Editing a nanobody against a Bacteroidota acyl carrier protein

The starting design is a 124-residue nanobody that rests its three binding loops, the CDRs, and part of its framework against a largely helical face of an acyl carrier protein from Bacteroidota. All structures and outcomes here are computed predictions, untested by experiment.

Target sequence: MEMQDFIEKFAFQLEDQNIEINAETNYVQSEFWDSLTAMVVKVMIEDEYGFDIPIDKLNGFISIESLFNYIEENKK

Starting binder sequence: QVQLVESGGGLVQAGGSLRLSCAASGRTSDIYLTGWFRQAPGKEREFVAAIILSTGKTYYADSVKGRFTISRDNAKNTVYLQMNSLKPEDTAVYYCAAHVRARIGGRWVVLHYWGQGTQVTVSS

Predicted starting complex, target first:
Amino acid sequence: MEMQDFIEKFAFQLEDQNIEINAETNYVQSEFWDSLTAMVVKVMIEDEYGFDIPIDKLNGFISIESLFNYIEENKK
Amino acid sequence: QVQLVESGGGLVQAGGSLRLSCAASGRTSDIYLTGWFRQAPGKEREFVAAIILSTGKTYYADSVKGRFTISRDNAKNTVYLQMNSLKPEDTAVYYCAAHVRARIGGRWVVLHYWGQGTQVTVSS
């Protein structure tokens, strides 16, 4: 799993396709983050990377990079 | 360009069942995924269930797994939530929402639509 590919797939889920996001983006604190967006990101992670992440856990990261690292450490 | 209307809410005793409907109109062929969410008084809106319309793949919150079933009827542009073994904790306004993906002018457009909600009240 590559960071840039993950960022691009994450960004595709957002209504504003012009939002610049990167590894350091605190997505949980962003204006675009709501329950629907969280669910769509959870579905993307499961479908693309085979990892079932609970919504409560997804809402707890400080950056896209920290989410990415968690997935890498916990998938097999 | 997509409108969503929920129906089927009401008052039911604990242990009972309800079936919610989410009827979509407008450019419904662009809907990728439809989900159900709920909001109890004083709480944040939370995910309940989702279905990918093209494949029928489903996703559930742990709190409803085994009790609720999401399903689709693509011919009627309608998504259902069958709620069984209802508990007072399931009391909330239930919303359906659509994640739309469309290609317009060579670009992808992602749009999110919400319905107005339907009240479900489960009495003990």
């Amino acid at each position: 799993m590559e960071m840039q590919d993950f960022i691009e797939k994450f960004a595709f889920q957002l209504e504003d396709q012009n939002i610049e996001i990167n590894a350091e983006t605190n997505y949980v604190q962003s204006e675009f983050w709501d329950s629907l967006t969280a669910m769509v990101v959870k579905v993307m992670i499961e479908d693309e990377y085979g990892f079932d992440i609970p919504i409560d856990k997804l809402n707890g990261f400080i950056s896209i990079e920290s989410l990415f690292n968690y997935i890498e450490e916990n998938k097999k | 360009q997509v409108q969503l209307v929920e129906s089927g809410g009401g008052l039911v005793q604990a242990g009972g069942s309800l079936r919610l409907s989410c009827a979509a109109s407008g450019r419904t062929s662009d809907i990728y995924l439809t989900g159900w969410f709920r909001q109890a008084p004083g709480k944040e809106r939370e995910f309940v269930a989702a279905i990918i319309l093209s494949t029928g793949k489903t996703y559930y919150a742990d709190s409803v797994k085994g009790r609720f079933t999401i399903s689709r009827d693509n011919a009627k542009n309608t998504v259902y939530l069958q709620m069984n073994s209802l508990k007072p904790e399931d009391t909330a306004v239930y919303y359906c929402a659509a994640h739309v993906r469309a290609r317009i002018g060579g670009r992808w457009v992602v749009l999110h639509y919400w319905g107005q909600g339907t009240q479900v009240t489960v009495s003990s």

Numbering runs sequentially along each chain, without an antibody scheme. The binder's framework residues F37, F47 and W114 cover a hydrophobic patch around target L36 and M39, and its CDR1 touches target M39 and V43. CDR2 reaches toward the target's acidic E46 and D47, while CDR3 lies along target F12 to E15.

1. What does L111R do in the binder's CDR3? It is predicted to improve binding over the starting design. Leucine and arginine both only graze target E15, so direct contact explains little. Elsewhere, binder H112 gains a hydrogen bond to the backbone of target Q13, and some hydrophobic contacts shift. A positive charge may suit this acidic target. The edit is carried forward.

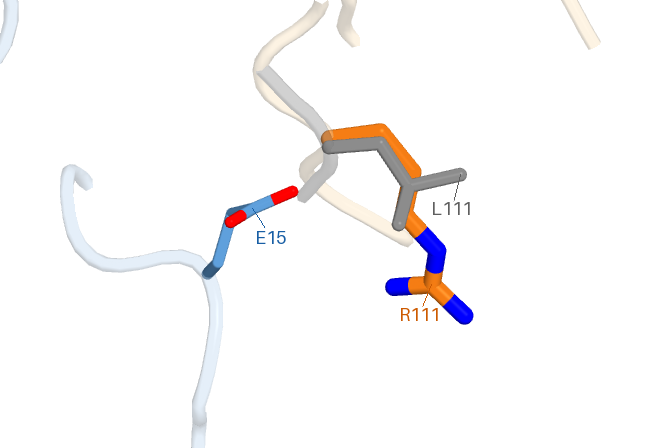
Binder edit L111R near target E15, with the old side chain in gray, the new one in orange and the target in blue. These views use one predicted model apiece and draw its polar contacts as dashes; the description keeps to bonds found in a majority of the models.

2. Does it matter if one positive CDR3 side chain replaces another, as in R101K? The edit is predicted to be tolerated, with no clear gain. Lysine lies against target F12 and hydrogen bonds to target Q13 just as arginine does, which suggests that either can do the job. The best design so far keeps R101.

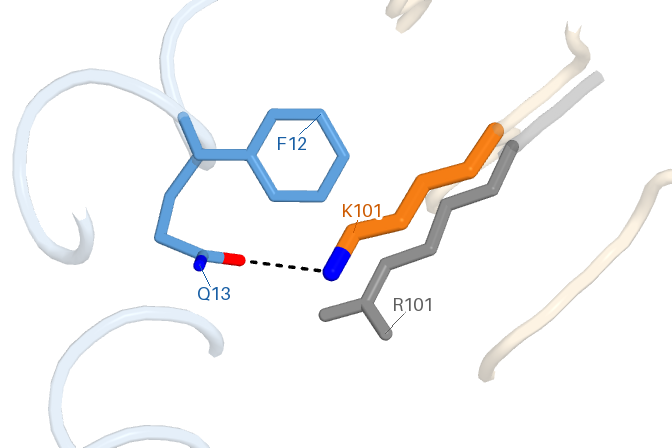
Binder edit R101K beside target F12 and Q13.

3. How do two tyrosines in CDR3, H99Y/R111Y, fare? This candidate is disfavored by the calculation. Binder Y99 keeps histidine's contacts with target Q13 and V40 and adds a hydrogen bond to the former, while binder Y111 only skims target E15, as arginine does. These contacts do not explain the decline. Lost charge or added bulk could be responsible, and neither edit is kept.

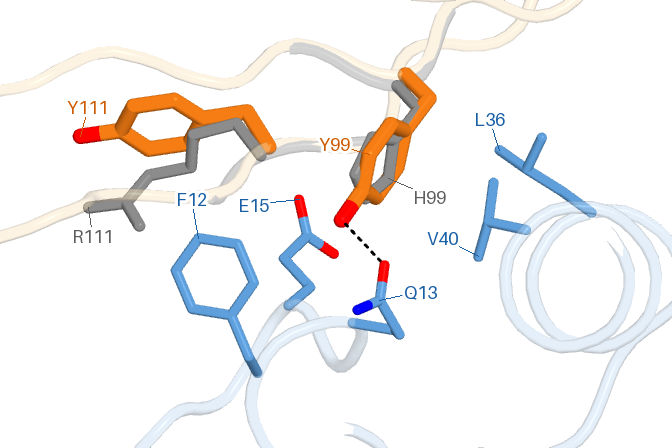
Binder edits H99Y/R111Y with target F12, Q13, E15, L36 and V40.

4. What follows from L33H in CDR1? It is predicted to impair binding severely. In the best design so far, the leucine rests against target V40, whereas histidine touches target M39, V40 and V43. All are hydrophobic, so the likely cost is burying a polar ring without a hydrogen bond partner. Touching more residues need not mean a better fit, and L33 stays.

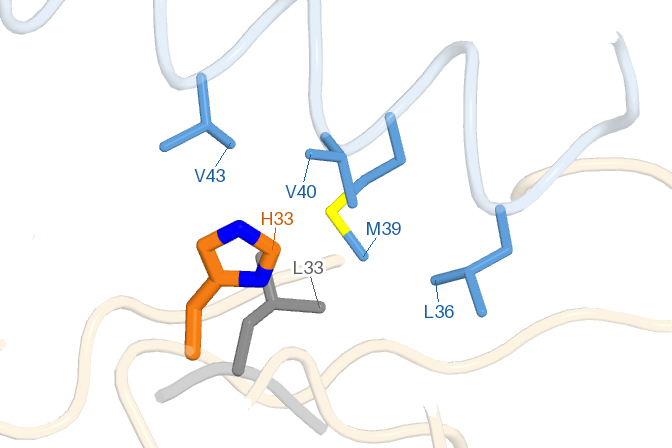
Binder edit L33H among target L36, M39, V40 and V43.

5. What if two binder tyrosines become aliphatic, in Y32V/Y59L? Predicted binding is about the same. Position 32 loses its hydrogen bond to target D47, and position 59 keeps its contact with target V43 but leaves target M39. Meanwhile binder K57 gains a salt bridge to target D47, which may offset the losses. The pair is not adopted.

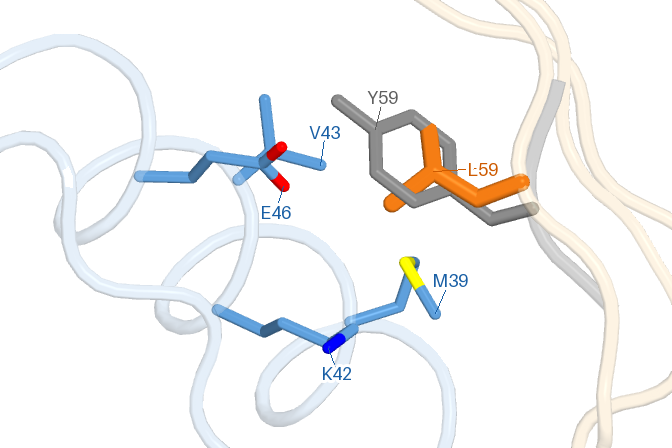
Binder edit Y59L with target M39, K42, V43 and E46.

6. And if Y59G removes that CDR2 side chain altogether? The candidate is far less likely to bind, by the model. Tyrosine lies across target M39 and V43, while glycine makes no lasting contact. Together with the leucine result, this suggests that the position needs enough bulk to cover target V43, although glycine may also loosen the backbone. Y59 is retained.

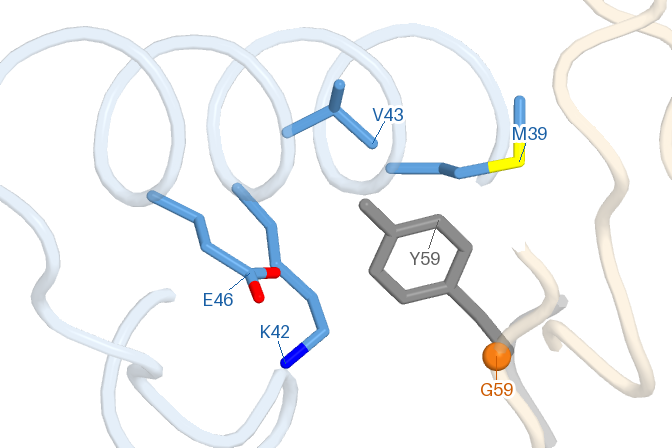
Binder edit Y59G with target M39, K42, V43 and E46.

7. How does a smaller ring in CDR3, W108H, affect the design? It is predicted to boost binding. Tryptophan leans on target F12. Histidine keeps that contact, adds a hydrogen bond to the same residue's backbone and reaches target Q17. A compact ring with polar nitrogens seems to suit a spot offering both an aromatic surface and an accessible backbone. Contacts also shift elsewhere, with binder H112 losing its hydrogen bond to target Q13. W108H joins L111R in the best design so far.

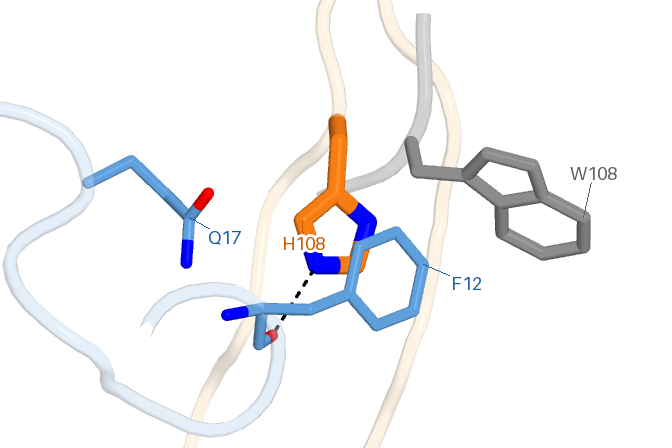
Binder edit W108H beside target F12 and Q17.

8. What comes of K57R in CDR2? The calculation finds little to choose between the two. Lysine forms a salt bridge with target D47, and arginine pairs with both target E46 and D47. The added pairing brings no clear benefit, perhaps because the net charge is unchanged and water competes for surface charges. The best design so far is unchanged.

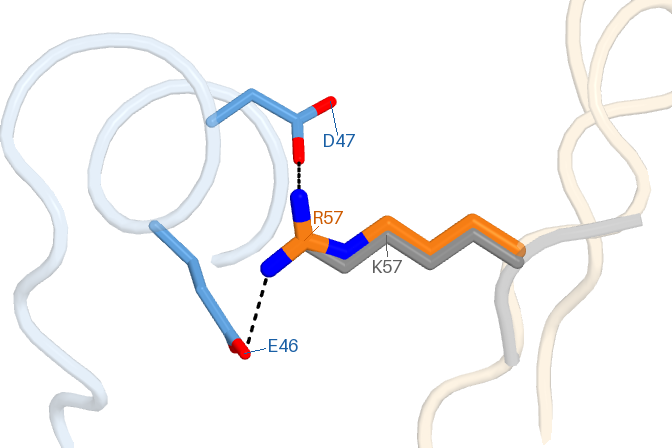
Binder edit K57R beside target E46 and D47.

9. What happens when the same edit comes with a neighbor, as T55R/K57R? The pair is predicted to be advantageous. Binder T55 has no stable target contact, but R55 forms a salt bridge with target D47. Binder position 57 moves from that partner to target E46 and D52, and binder Y32 gains a hydrogen bond to target D47. Since K57R alone is neutral, adding T55R makes the difference, by itself or in concert with R57, plausibly by spreading positive charge across the acidic patch. Both edits are carried forward.

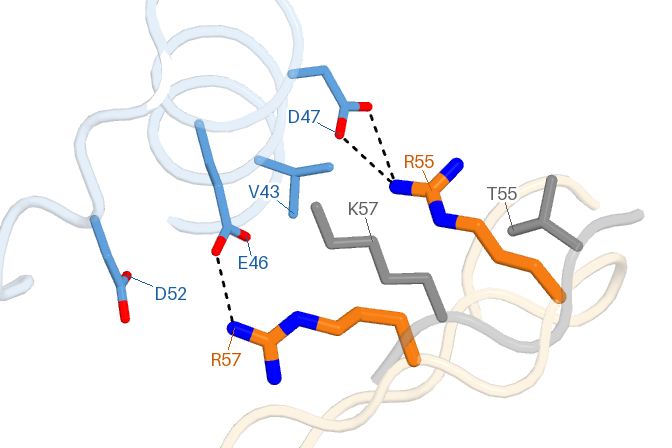
Binder edits T55R/K57R with target V43, E46, D47 and D52.

10. What is the effect of lengthening a CDR2 side chain with A50Q? It is predicted to be very damaging. Alanine sits against target M39, and glutamine keeps that contact while adding a hydrogen bond to its backbone. However, binder H99 loses contact with target Q13, and binder H108 with target Q17. The longer, polar side chain may act as a wedge in a tight space, disturbing CDR3. A50 remains.

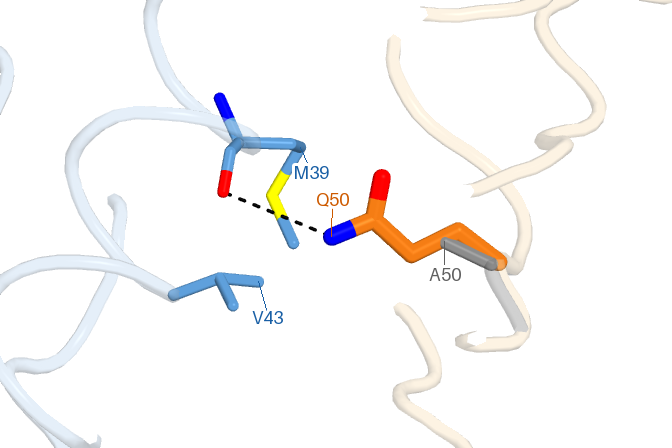
Binder edit A50Q beside target M39 and V43.

11. Do the hydrophobic swaps I52V/V100L change anything? They are predicted to be tolerated, without benefit. Binder I52 in CDR2 is snug against target V43, which the shorter valine only brushes. Binder position 100 in CDR3 has no persistent target contact with either side chain. A new contact between binder A97 and target L36 might compensate for the looser fit. Neither edit is kept.

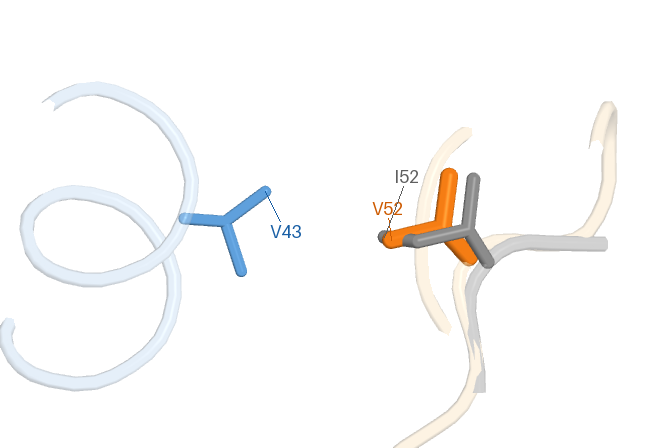
Binder edit I52V beside target V43.

12. What does V100L do alone? It leaves predicted binding essentially unchanged. Neither side chain engages the target, though binder A97 again meets target L36. This suggests that the previous candidate hides no large opposing effects, and that I52V is itself close to neutral. V100 stays.

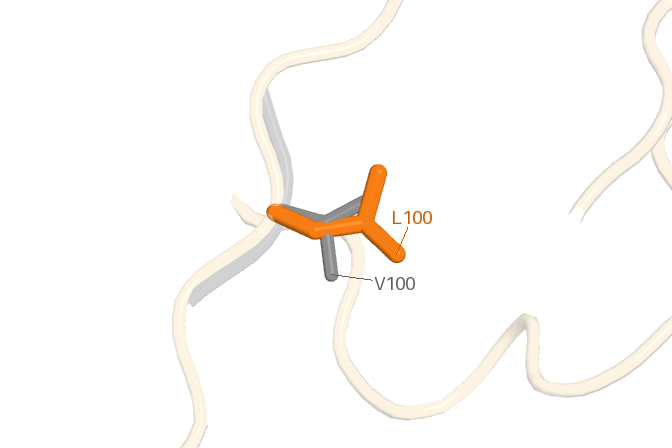
Binder edit V100L, with no target residue close enough to be drawn.

13. How about trimming a methyl group from CDR1 with T34S? The calculation is indifferent to it. Neither threonine nor serine holds a contact with the target, and the rest of the interface is undisturbed, so the methyl group appears to matter little. The edit is set aside.

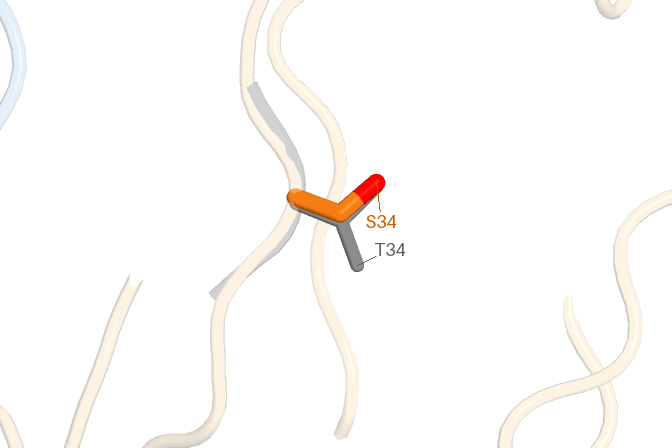
Binder edit T34S, with no target residue near enough to be shown.

14. Where does Y59H/R101K leave the design? This candidate is predicted to diminish binding. Binder K101 preserves the hydrogen bond to target Q13. Binder H59 keeps tyrosine's contacts with target M39, K42 and V43 and its hydrogen bond to target E46, but no longer nestles against that glutamate. R101K is neutral in an earlier design, so suspicion falls on the smaller, more polar ring at 59, though it is not tested alone. Both edits are dropped.

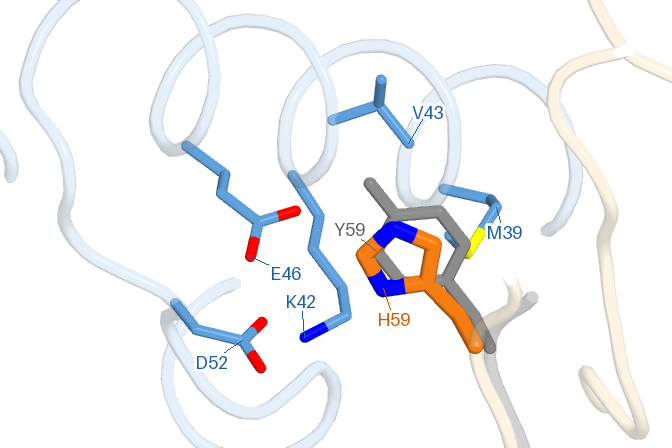
Binder edit Y59H with target M39, K42, V43, E46 and D52.

15. What if R57Y puts an aromatic ring in CDR2? The edit is disfavored by the calculation. Arginine's salt bridges with target E46 and D52 disappear, and tyrosine makes only glancing contact with target D47. Binder Y32 also loses its hydrogen bond, and binder Y59 parts from target M39 and K42. With lysine and arginine comparable here earlier, positive charge seems to be what counts. R57 is kept.

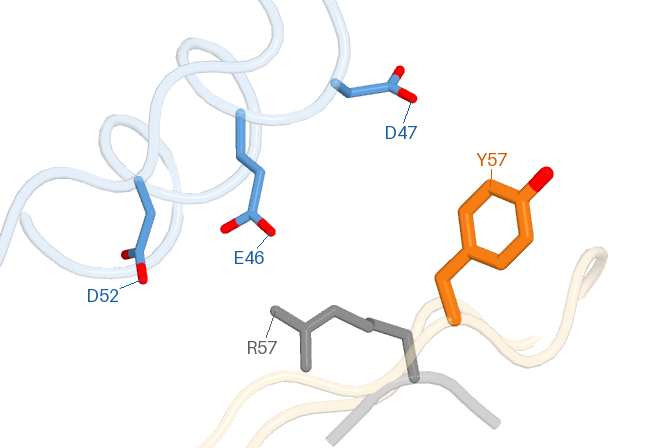
Binder edit R57Y with target E46, D47 and D52.

16. How does CDR3 respond to V110Y? By the model, the candidate is much less likely to bind. Valine fits along target Q13, L14 and E15, whereas tyrosine shifts to target F12 and Q13. Binder H108 loses both its contact with target F12 and its hydrogen bond to that backbone, so the large ring probably crowds out its neighbor. V110 stays.

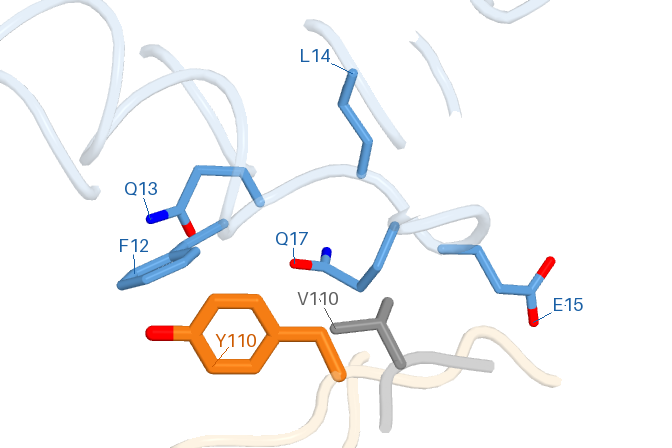
Binder edit V110Y with target F12, Q13, L14, E15 and Q17.

17. What results from editing two loops at once with Y59G/H108L? The pair is predicted to impair binding greatly. Glycine gives up all of tyrosine's contacts with target M39, K42, V43 and E46. Leucine still touches target F12, but its side chain cannot form a hydrogen bond, and it misses target Q17. Y59G alone is very damaging in an earlier design and may suffice here, leaving the cost of H108L unknown. Neither is adopted.

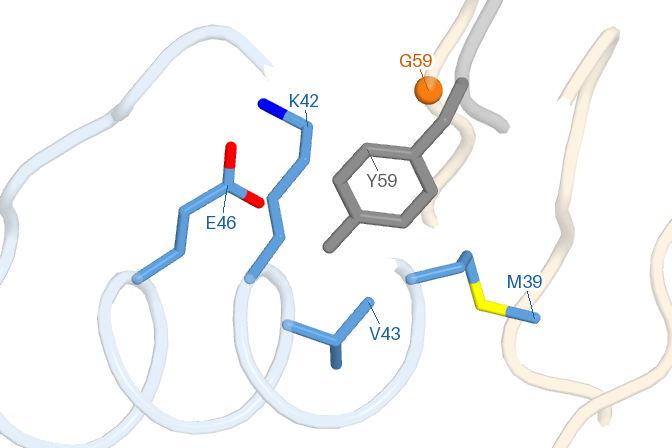
Binder edit Y59G beside target M39, K42, V43 and E46.

18. What about I52T/H108R, which adds a hydroxyl and a positive charge? The calculation strongly disfavors it. Threonine scarcely reaches isoleucine's partner, target V43. Arginine stays against target F12 but lacks histidine's backbone hydrogen bond and contact with target Q17. Binder R55 and Y59 also lose their polar links to target D47 and E46, respectively. The blame cannot be divided between the edits, but added positive charge is evidently no guarantee. Both are discarded.

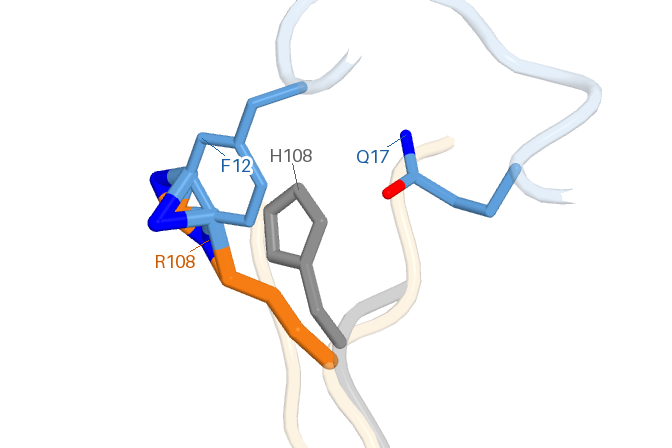
Binder edit H108R beside target F12 and Q17.

19. Does a large hydrophobic group in CDR1, S29F, make a difference? It is predicted to be tolerated, with no real change. Neither serine nor phenylalanine settles against the target, so the ring presumably has nothing to grip. The best design so far keeps S29.

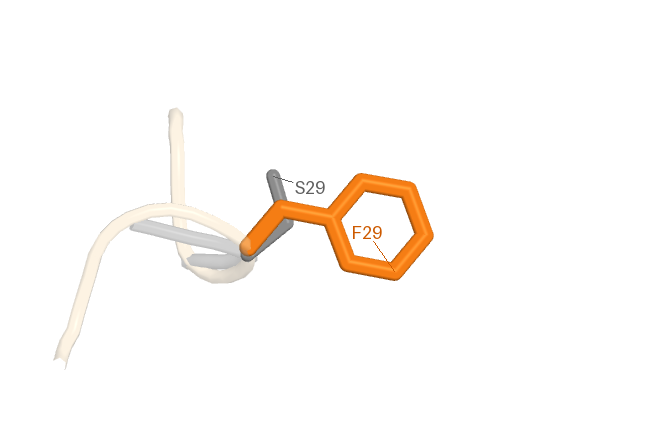
Binder edit S29F, with no target residue close enough to be drawn.

The best design overall is candidate 9, which carries T55R/K57R/W108H/L111R and is predicted to bind far better than the starting design, with a confidently modelled interface.

Final binder sequence: QVQLVESGGGLVQAGGSLRLSCAASGRTSDIYLTGWFRQAPGKEREFVAAIILSRGRTYYADSVKGRFTISRDNAKNTVYLQMNSLKPEDTAVYYCAAHVRARIGGRHVVRHYWGQGTQVTVSS

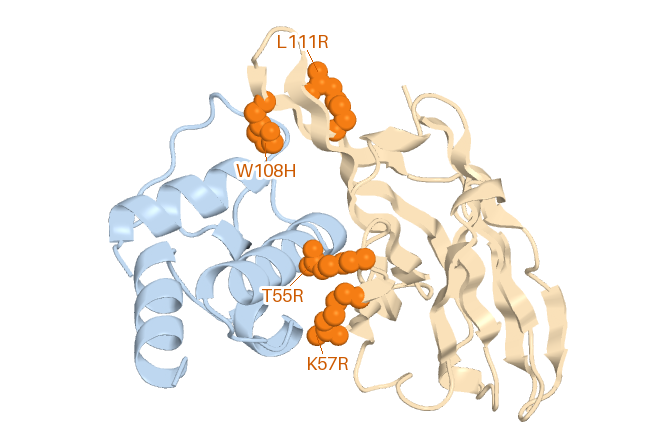
The whole final complex, with the target in pale blue, the binder in pale orange and side chains that differ from the start as orange spheres.

The predictions favor a binder that meets the target's hydrophobic center, L36, M39, V40 and V43, with closely fitting, mostly nonpolar side chains. The binder's F37, F47 and W114, which are never edited, cover part of it, alongside a small A50, an aliphatic residue at 52 and a substantial one at 59, where tyrosine serves well. Histidine at 33, glutamine at 50 and glycine at 59 are each strongly disfavored.

At the target's acidic E46, D47 and D52, the predictions favor positive charge from CDR2, with arginines at binder positions 55 and 57 sharing the salt bridges. Along target F12 to Q17, they favor compact CDR3 side chains: a histidine at 108 that can hydrogen bond to the backbone, and a valine at 110 that leaves it room. Binder H99, R101 and H112 line the same stretch, with lysine also accepted at 101, and arginine is preferred to leucine at the peripheral position 111.

Edits at binder positions 29, 34 and 100, which lack target contacts, bring no predicted gain. The changes to avoid, by these predictions, are those that uncover the hydrophobic center, press polar groups against it, remove charge opposite the acidic patch, or add bulk at the expense of a neighbor's contacts.